# Mutating a nanobody against a bacterial HEPN protein

The target is a bacterial HEPN protein: MKEKLYMLNKGLIKFKEWQEKAEEDMQSGHILIKHGGAPASIAFHAQQVAEKYLKGFIVFHGKSFEKTHHLDELINECKKVDNSFEDFADEIAMLDDYYIEARYPVDIKEDISLEEATEALEKSTKIRDFVLSKIENS

The starting nanobody, numbered sequentially along its chain: QVQLVESGGGLVQPGGRLRLSCAASGFPSRPVIMQWYRQSPGTERELVAAISLRDGITDYGDSVKGRFTISRDNAKTTVYLEMNSLKPEDTATYYCSALTIGGDYWGRGTQVTVSS

The two are predicted to dock like this:
């Protein structure tokens, strides 16, 4: 088997594993919006969608990444492969603040409005759609 | 609705040739890789040929190298398998497969029989 075609197949399999997890977060975000869920939870799922799609893009191209939840680190890895990820600096800046590792109520960002959380999910969808287009076209 | 439809199978003499087609339709996302597999009764399914729809890179199973050629129609998600110098050992059901970001799909197969 030619090495390039073998690596493409492997990359596609790895991407779909991350995509499946990211789509669980997308579904969770939309369910919470529909049922009046906590805006911080919606925004957290939006951040997770972007994180997992960026990780999927990296592994699709046969690269690795440091274990991180920081979107600025992940998008820097993506830019090494495709410089057009630079266009998402504003989306990344917003979404990066929404990762929650809360163990106690005081750790939860309480001032997120539903409108901000909905916008976060829209921005993560924009990143998802960009990643999907890059996987399909090269 | 997603479909993969194989055609072009049939009965042919040893040393003959056939051209298989796989027409893809209804895909919400274009396939990344398209493949031909084959299976004879009592055997495991065997990869025959594969092509990347991103850049056209191809690969072949060892038993068909130099005799079979996979190709694509860039305007229509159709792939072909040109089979030359056919042998009785090539007798099998040939299946088209498409690997996509939205899922992996199989056709129902087309029969190729190589017999004198």
């Amino acid at each position: 088997m030619k090495e390039k075609l073998y690596m493409l197949n492997k990359g596609l399999i790895k991407f779909k594993e991350w995509q499946e997890k990211a789509e669980e977060d997308m579904q969770s975000g939309h369910i919470l919006i529909k049922h009046g869920g906590a805006p911080a939870s919606i925004a957290f799922h939006a951040q997770q969608v972007a994180e997992k799609y960026l990780k999927g893009f990296i592994v699709f191209h046969g690269k690795s990444f440091e274990k991180t939840h920081h979107l600025d680190e992940l998008i820097n890895e993506c830019k090494k492969v495709d410089n057009s990820f630079e266009d998402f600096a504003d989306e990344i800046a917003m979404l990066d603040d929404y990762y929650i590792e809360a163990r106690y109520p005081v750790d939860i960002k309480e001032d997120i409005s539903l409108e901000e959380a909905t916008e976060a999910l829209e921005k993560s969808t924009k990143i998802r759609d960009f990643v999907l287009s890059k996987i399909e076209n090269s | 609705q997603v479909q993969l439809v194989e055609s072009g199978g049939g009965l042919v003499q040893p040393g003959g040739r056939l051209r298989l087609s796989c027409a893809a339709s209804g895909f919400p996302s274009r396939p990344v890789i398209m493949q031909w597999y084959r299976q004879s009764p009592g055997t495991e399914r065997e990869l025959v040929a594969a092509i990347s729809l991103r850049d056209g890179i191809t690969d072949y199973g060892d038993s068909v190298k130099g005799r079979f050629t996979i190709s694509r129609d860039n305007a229509k998600t159709t792939v072909y398998l040109e089979m030359n110098s056919l042998k009785p050992e090539d007798t099998a059901t040939y299946y088209c497969s498409a690997l996509t970001i939205g899922g992996d799909y199989w056709g129902r197969g087309t029969q190729v029989t190589v017999s004198s």

All structures and outcomes here are computed, with each mutant judged by its predicted interface rather than by an experiment.

## Ile57Val and Thr58Ser

This pair of CDR2 mutations ranked higher than the starting design. Ile57 had rested against target Lys4, while the shorter Val57 reached Met1 and Leu5 as well. Position 58 stayed peripheral, with serine just brushing target Met1 and Leu5. In CDR1, Arg30 gained a hydrogen bond to the backbone of target Glu136.

Each mutation removed one methyl group, which may have let the loop settle closer to the target's first helix. Both were carried forward, and this mutant became the template for further changes.

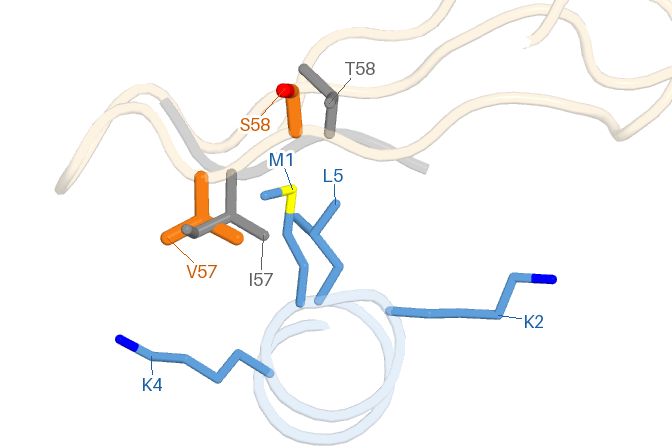
Ile57Val and Thr58Ser beside target Met1, Lys2, Lys4 and Leu5, with old side chains in gray, new ones in orange and target residues in blue. In every panel, a dashed line is a polar contact in that particular model; a bond that most other predictions lack is treated as absent in the text.

## Asp55Gly and Ser58Arg

The mutant scored far below the template and could not be placed reliably on the target. Both CDR2 residues had made only glancing contact, Asp55 with target Lys4 and Ser58 with Met1 and Leu5. Removing an acid and adding a long cation could be unfavorable near the target's Lys2 and Lys4, and glycine may also have loosened the loop.

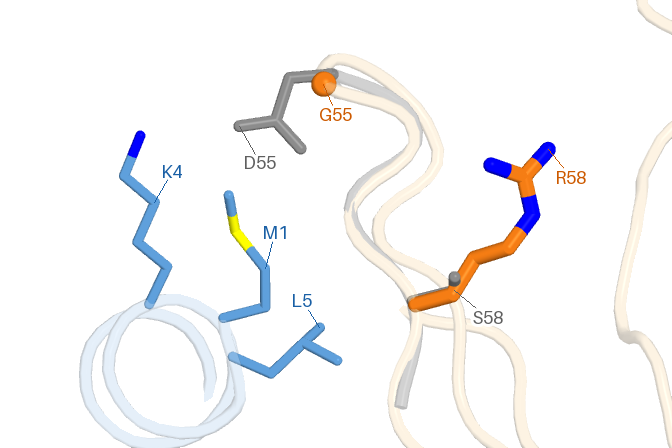
Ser58Arg and Asp55Gly with target Met1, Lys4 and Leu5.

## Val32Phe and Ile101Gln

These mutations ranked far lower, leaving the binding pose uncertain. In the template, Val32 of CDR1 lay against target Leu8 and Leu12, and Ile101 of CDR3 against Phe15, Leu132 and Ile135. An aromatic ring might have crowded the first site, or a long polar amide might have suited the second poorly.

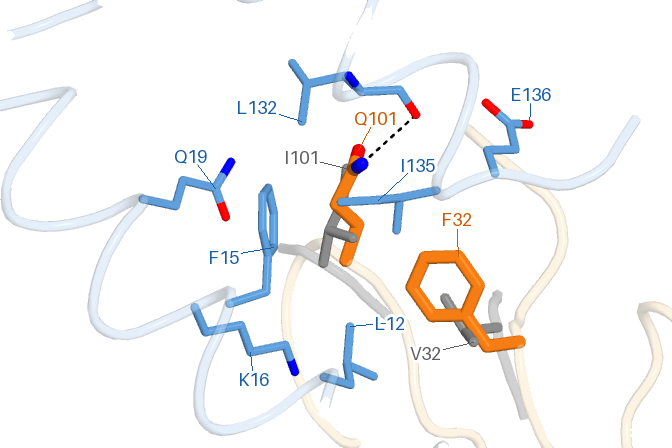
Ile101Gln and Val32Phe with target residues including Leu12, Phe15, Leu132 and Ile135.

## Ser29Arg, Val32Ile and Arg54Asn

Together, these three scored below the template. In CDR1, Arg29 turned serine's contact with target Glu136 into a salt bridge and also reached Leu132, while Ile32 kept valine's two leucine partners.

The losses were in CDR2. Arg54 had touched target Leu8, Phe60, Asn137 and Ser138, and hydrogen-bonded to the backbone at the end of the last helix. Asn54 bonded to the backbone of Glu136 and Ser138 but no longer reached Leu8 or Phe60. Whichever mutation was responsible, a new salt bridge was not enough to lift the design.

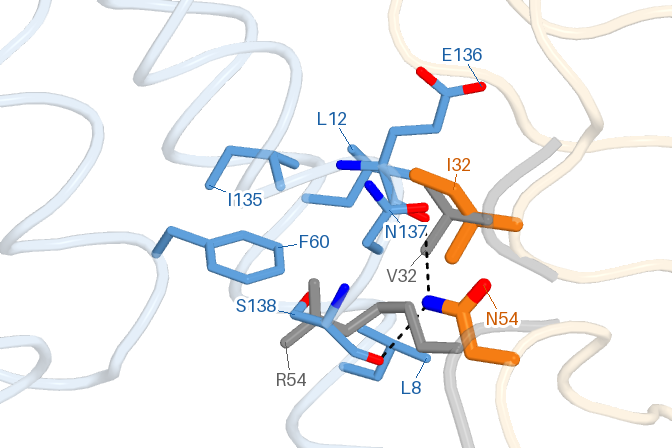
Arg54Asn and Val32Ile with target Leu8, Leu12, Phe60 and Ile135 through Ser138.

## Ser29Asn and Ser52Asn

With two serines changed to asparagine, the design ranked far lower and had no dependable pose. Ser29 had sat against target Glu136, and Ser52 of CDR2 had grazed Leu5 and Leu8. A larger polar group may fit badly beside those leucines, although such light contacts do little to explain so large a drop.

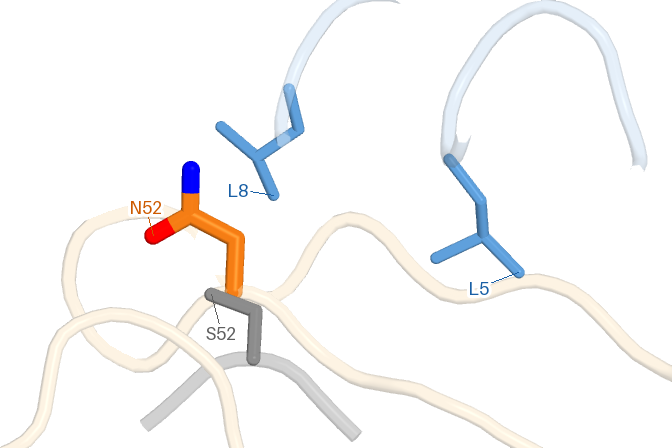
Ser52Asn beside target Leu5 and Leu8.

## Arg54Trp, Val57Trp and Thr100Leu

This mutant fell far below the template, with no convincing placement on the target. Tryptophan could not be expected to reproduce Arg54's network of hydrogen bonds, and it was much bulkier than the Val57 that had fitted against target Met1, Lys4 and Leu5. Thr100 of CDR3 had bonded to target Lys16 through its backbone, which leucine could in principle still do. Crowding in CDR2 was therefore a plausible cause.

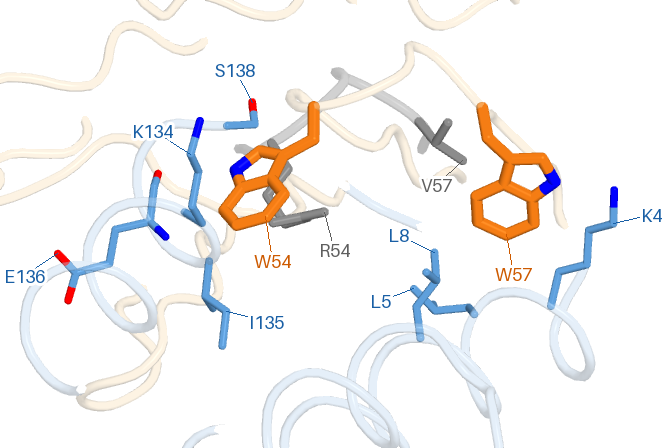
Arg54Trp and Val57Trp with target residues including Lys4, Leu5, Leu8 and Ser138.

## Ile33Gly and Ile101Thr

The pair ranked far lower, and the prediction gave no trustworthy complex. Ile33 of CDR1 had contacted target Leu8 and Asn9, and glycine left no side chain to cover them. Threonine kept the branched shape of Ile101 but offered less hydrocarbon to target Phe15, Leu132 and Ile135. This mutant alone could not separate the two effects.

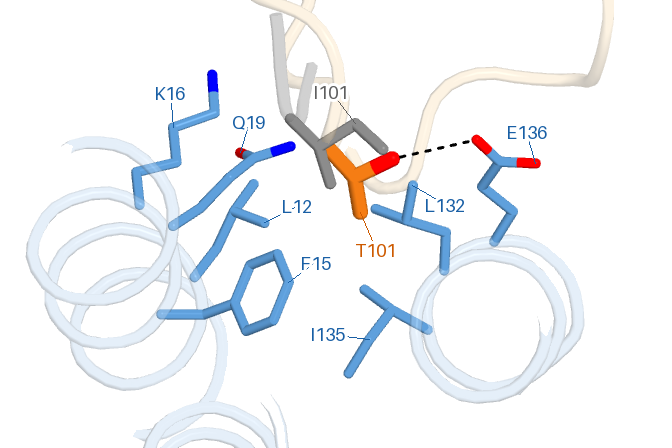
Ile101Thr with target residues including Phe15, Gln19, Leu132 and Ile135.

## Ser29Asp, Val32Leu and Ser52Gln

These mutations scored far below the template and left the nanobody's position unresolved. Aspartate put a negative charge where Ser29 had touched target Glu136, so repulsion was one possibility. Leucine changed the shape that Val32 had presented to target Leu8 and Leu12. Glutamine, like asparagine earlier, enlarged position 52 next to target Leu5 and Leu8.

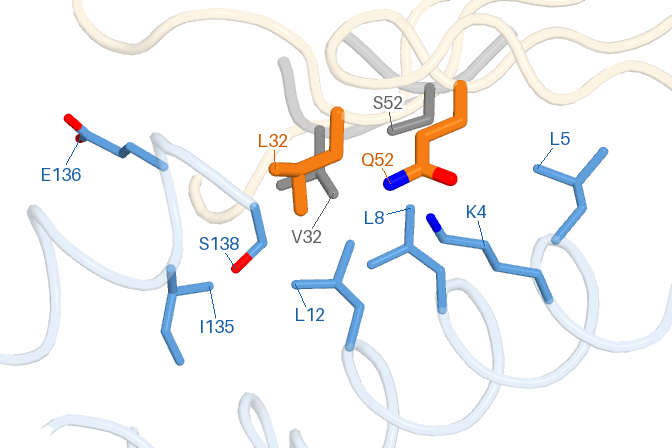
Val32Leu and Ser52Gln with target residues including Leu5, Leu8, Leu12 and Ile135.

## Arg54Tyr and Ser58Thr

The design ranked far lower, again without a credible pose. Ser58Thr merely restored the starting residue at a marginal contact, which made Arg54Tyr the likelier cause. A rigid ring may not have fitted where flexible arginine had reached between target Leu8, Phe60 and the chain's end.

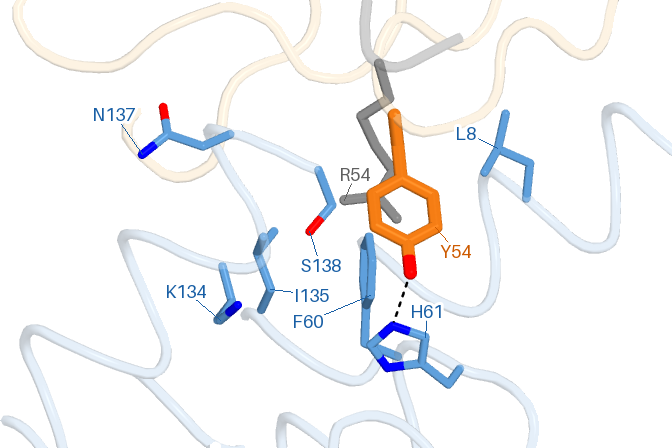
Arg54Tyr with target residues including Leu8, Phe60, Asn137 and Ser138.

## Val32Leu and Arg54Ile

This combination scored far below the template, though its contacts could still be traced. Leu32 kept target Leu12 but traded Leu8 for Phe60. Ile54 touched target Leu8 and Ser138 while making none of arginine's hydrogen bonds, and Arg30 lost its bond to the Glu136 backbone. The extra hydrophobic surface apparently did not make up for the rearrangement.

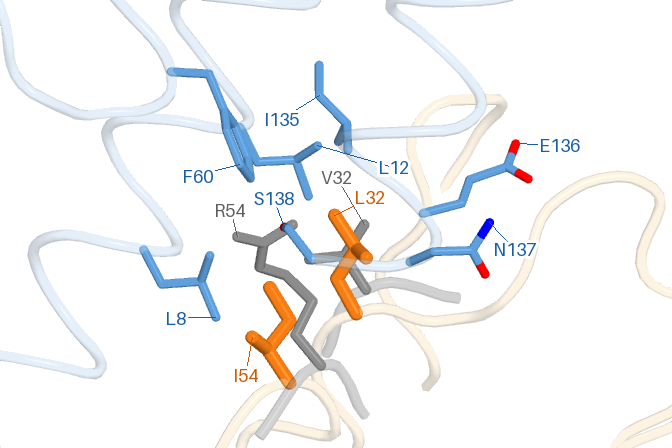
Arg54Ile and Val32Leu with target Leu8, Leu12, Phe60 and Ile135 through Ser138.

## Ser52Ala, Arg54Ala and Ile101Thr

The triple mutant ranked higher and became the new template, carrying all three mutations forward. Ala52 skimmed target Leu5 and Leu8, as serine had. Ala54 gave up arginine's hydrogen bonds and touched only target Asn137 and Ser138. Thr101 kept isoleucine's contacts with target Phe15, Leu132 and Ile135, and its backbone gained a hydrogen bond to Gln19. Meanwhile, Val32 reached target Ile135, and Arg30 lost its bond to the Glu136 backbone.

Smaller side chains may have allowed a closer fit, though no single mutation could be credited. Arg54's hydrogen bonds were evidently dispensable in this setting. The result also pointed to Ile33Gly as the likelier problem in the earlier mutant containing Thr101.

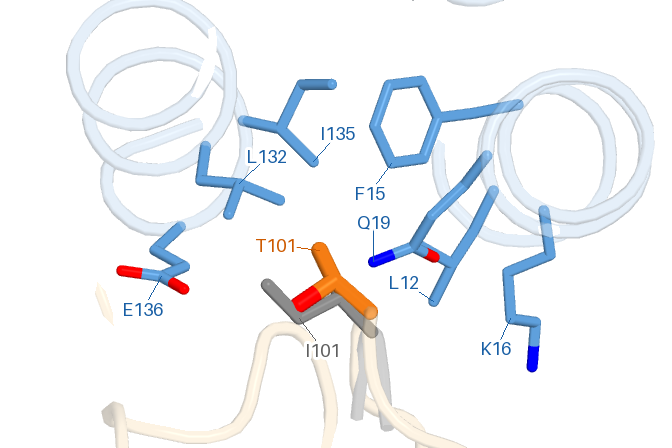
Ile101Thr with target residues including Phe15, Gln19, Leu132 and Ile135.

## Ala54Arg, Val57Ile and Thr101Ile

Restoring these three starting residues put the design far below the new template. Arg54 bonded to the backbone of target Asn137 without recovering its former reach. Ile57 touched target Met1 and Lys4 but lost Leu5, and Ile101 lost both Phe15 and the bond to Gln19. Val32's contact with target Ile135 also disappeared, as did the template's salt bridge between Asp55 and target Lys4. Losses in all three loops suggested that the larger side chains had shifted the whole fit.

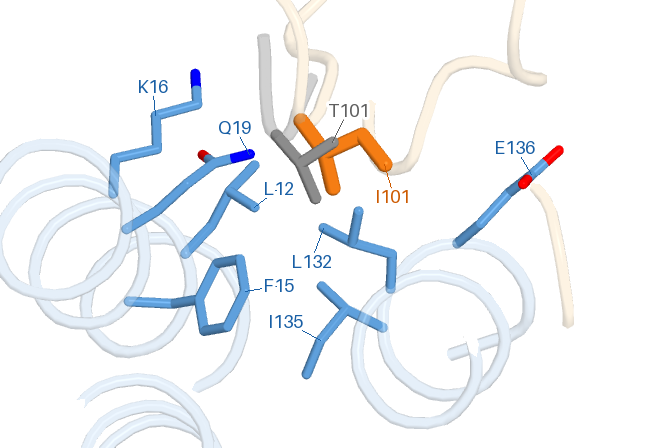
Thr101Ile with target residues including Phe15, Gln19, Leu132 and Ile135.

## Ala54Thr, Asp59Gly and Thr100Ser

This mutant ranked lower. Thr54 kept alanine's partners, and Ser100 preserved the backbone bond to target Lys16. Asp59 had lain against target Lys2, whereas Gly59 only grazed Leu5. Arg30 regained its bond to the Glu136 backbone, but Val32 lost target Ile135. Removing an acid beside a lysine may have contributed, as may the added bulk at position 54.

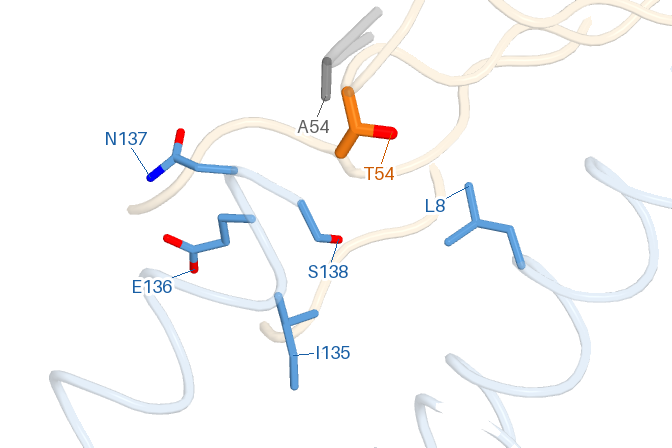
Ala54Thr with target Leu8 and Ile135 through Ser138.

## Thr101Met and Asp104Asn

These CDR3 mutations scored about level with the template, which was retained. Met101 kept the hydrophobic contacts and added target Glu136, but lost the bond to Gln19. Asp104's salt bridge with target Lys16 became a hydrogen bond from Asn104. Arg30 bonded to the Glu136 backbone and Leu99 reached target Asn9, while Ser29 lost target Glu136 and Val32 lost Ile135. The gains and losses seemed to cancel.

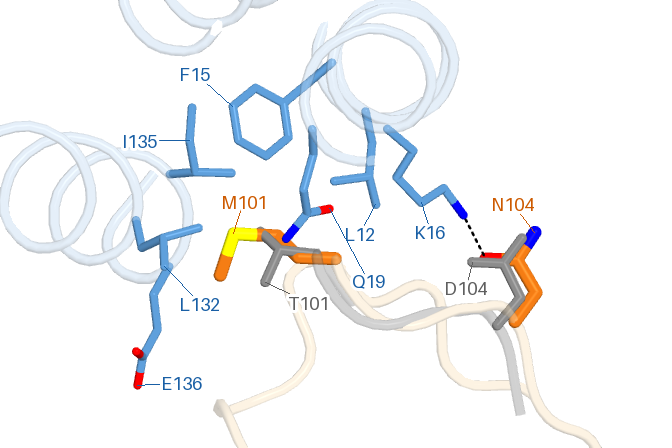
Thr101Met and Asp104Asn with target residues including Phe15, Lys16, Gln19 and Glu136.

## Ile33Leu, Ala52Tyr and Asp59Tyr

The mutant ranked far lower, and no reliable pose emerged. Leucine altered the branching of Ile33, which had fitted against target Leu5, Leu8 and Asn9. One tyrosine replaced the acid beside target Lys2, and the other filled position 52, where every enlargement had accompanied a steep drop. Crowding along the target's first helix was a reasonable explanation.

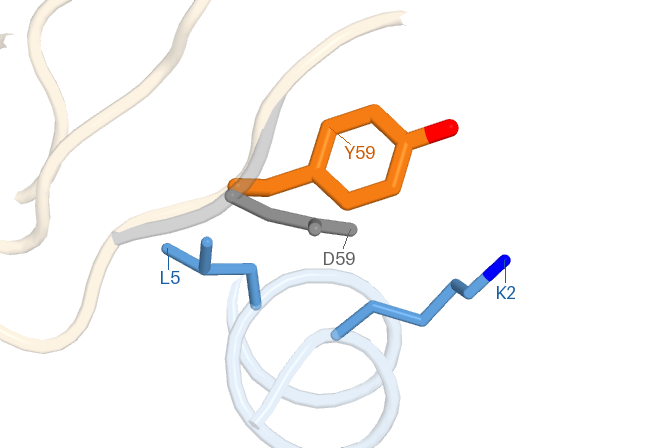
Asp59Tyr beside target Lys2 and Leu5, with the mutant laid onto the template's pose.

## What this target wants from a binder

The best design carried Ser52Ala, Arg54Ala, Ile57Val, Thr58Ser and Ile101Thr. It ranked far higher than the start, with a moderately confident predicted interface.

Its sequence: QVQLVESGGGLVQPGGRLRLSCAASGFPSRPVIMQWYRQSPGTERELVAAIALADGVSDYGDSVKGRFTISRDNAKTTVYLEMNSLKPEDTATYYCSALTTGGDYWGRGTQVTVSS

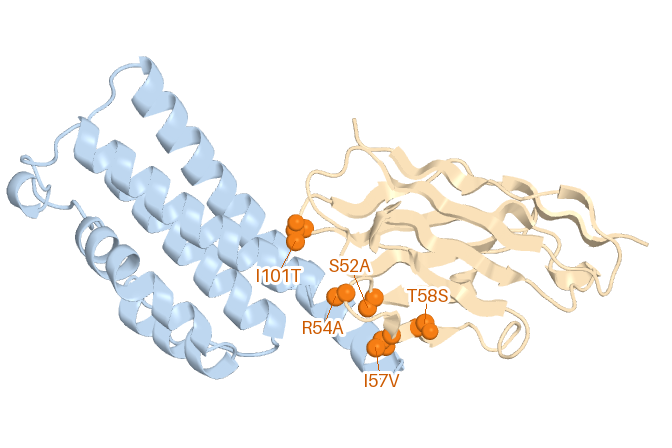
The final complex, with the target in pale blue, the nanobody in pale orange and side chains that differ from the start as orange spheres.

The predictions favored compact side chains against the target's first and last helices. Binder Val32, Ile33 and Val57 supplied branched hydrocarbon, together covering target Leu5, Leu8, Leu12 and Ile135. Thr101 met target Phe15, Leu132 and Ile135, and methionine there was tolerated alongside Asn104. Small residues were favored at binder positions 52, 54 and 58.

Polar contacts surrounded this core. Binder Asp55, Asp59 and Asp104 faced target Lys4, Lys2 and Lys16, respectively, although a neutral amide could serve at 104. Ser29 and Arg30 hydrogen-bonded to target Glu136 and Asn137, and the backbone of Thr100 and Thr101 bonded to target Lys16 and Gln19.

The predictions argued against aromatic rings in CDR2, larger residues at 32 or 52, and glycine in place of Ile33, Asp55 or Asp59. Because every mutant combined several mutations, these preferences remain inferences from the overall pattern.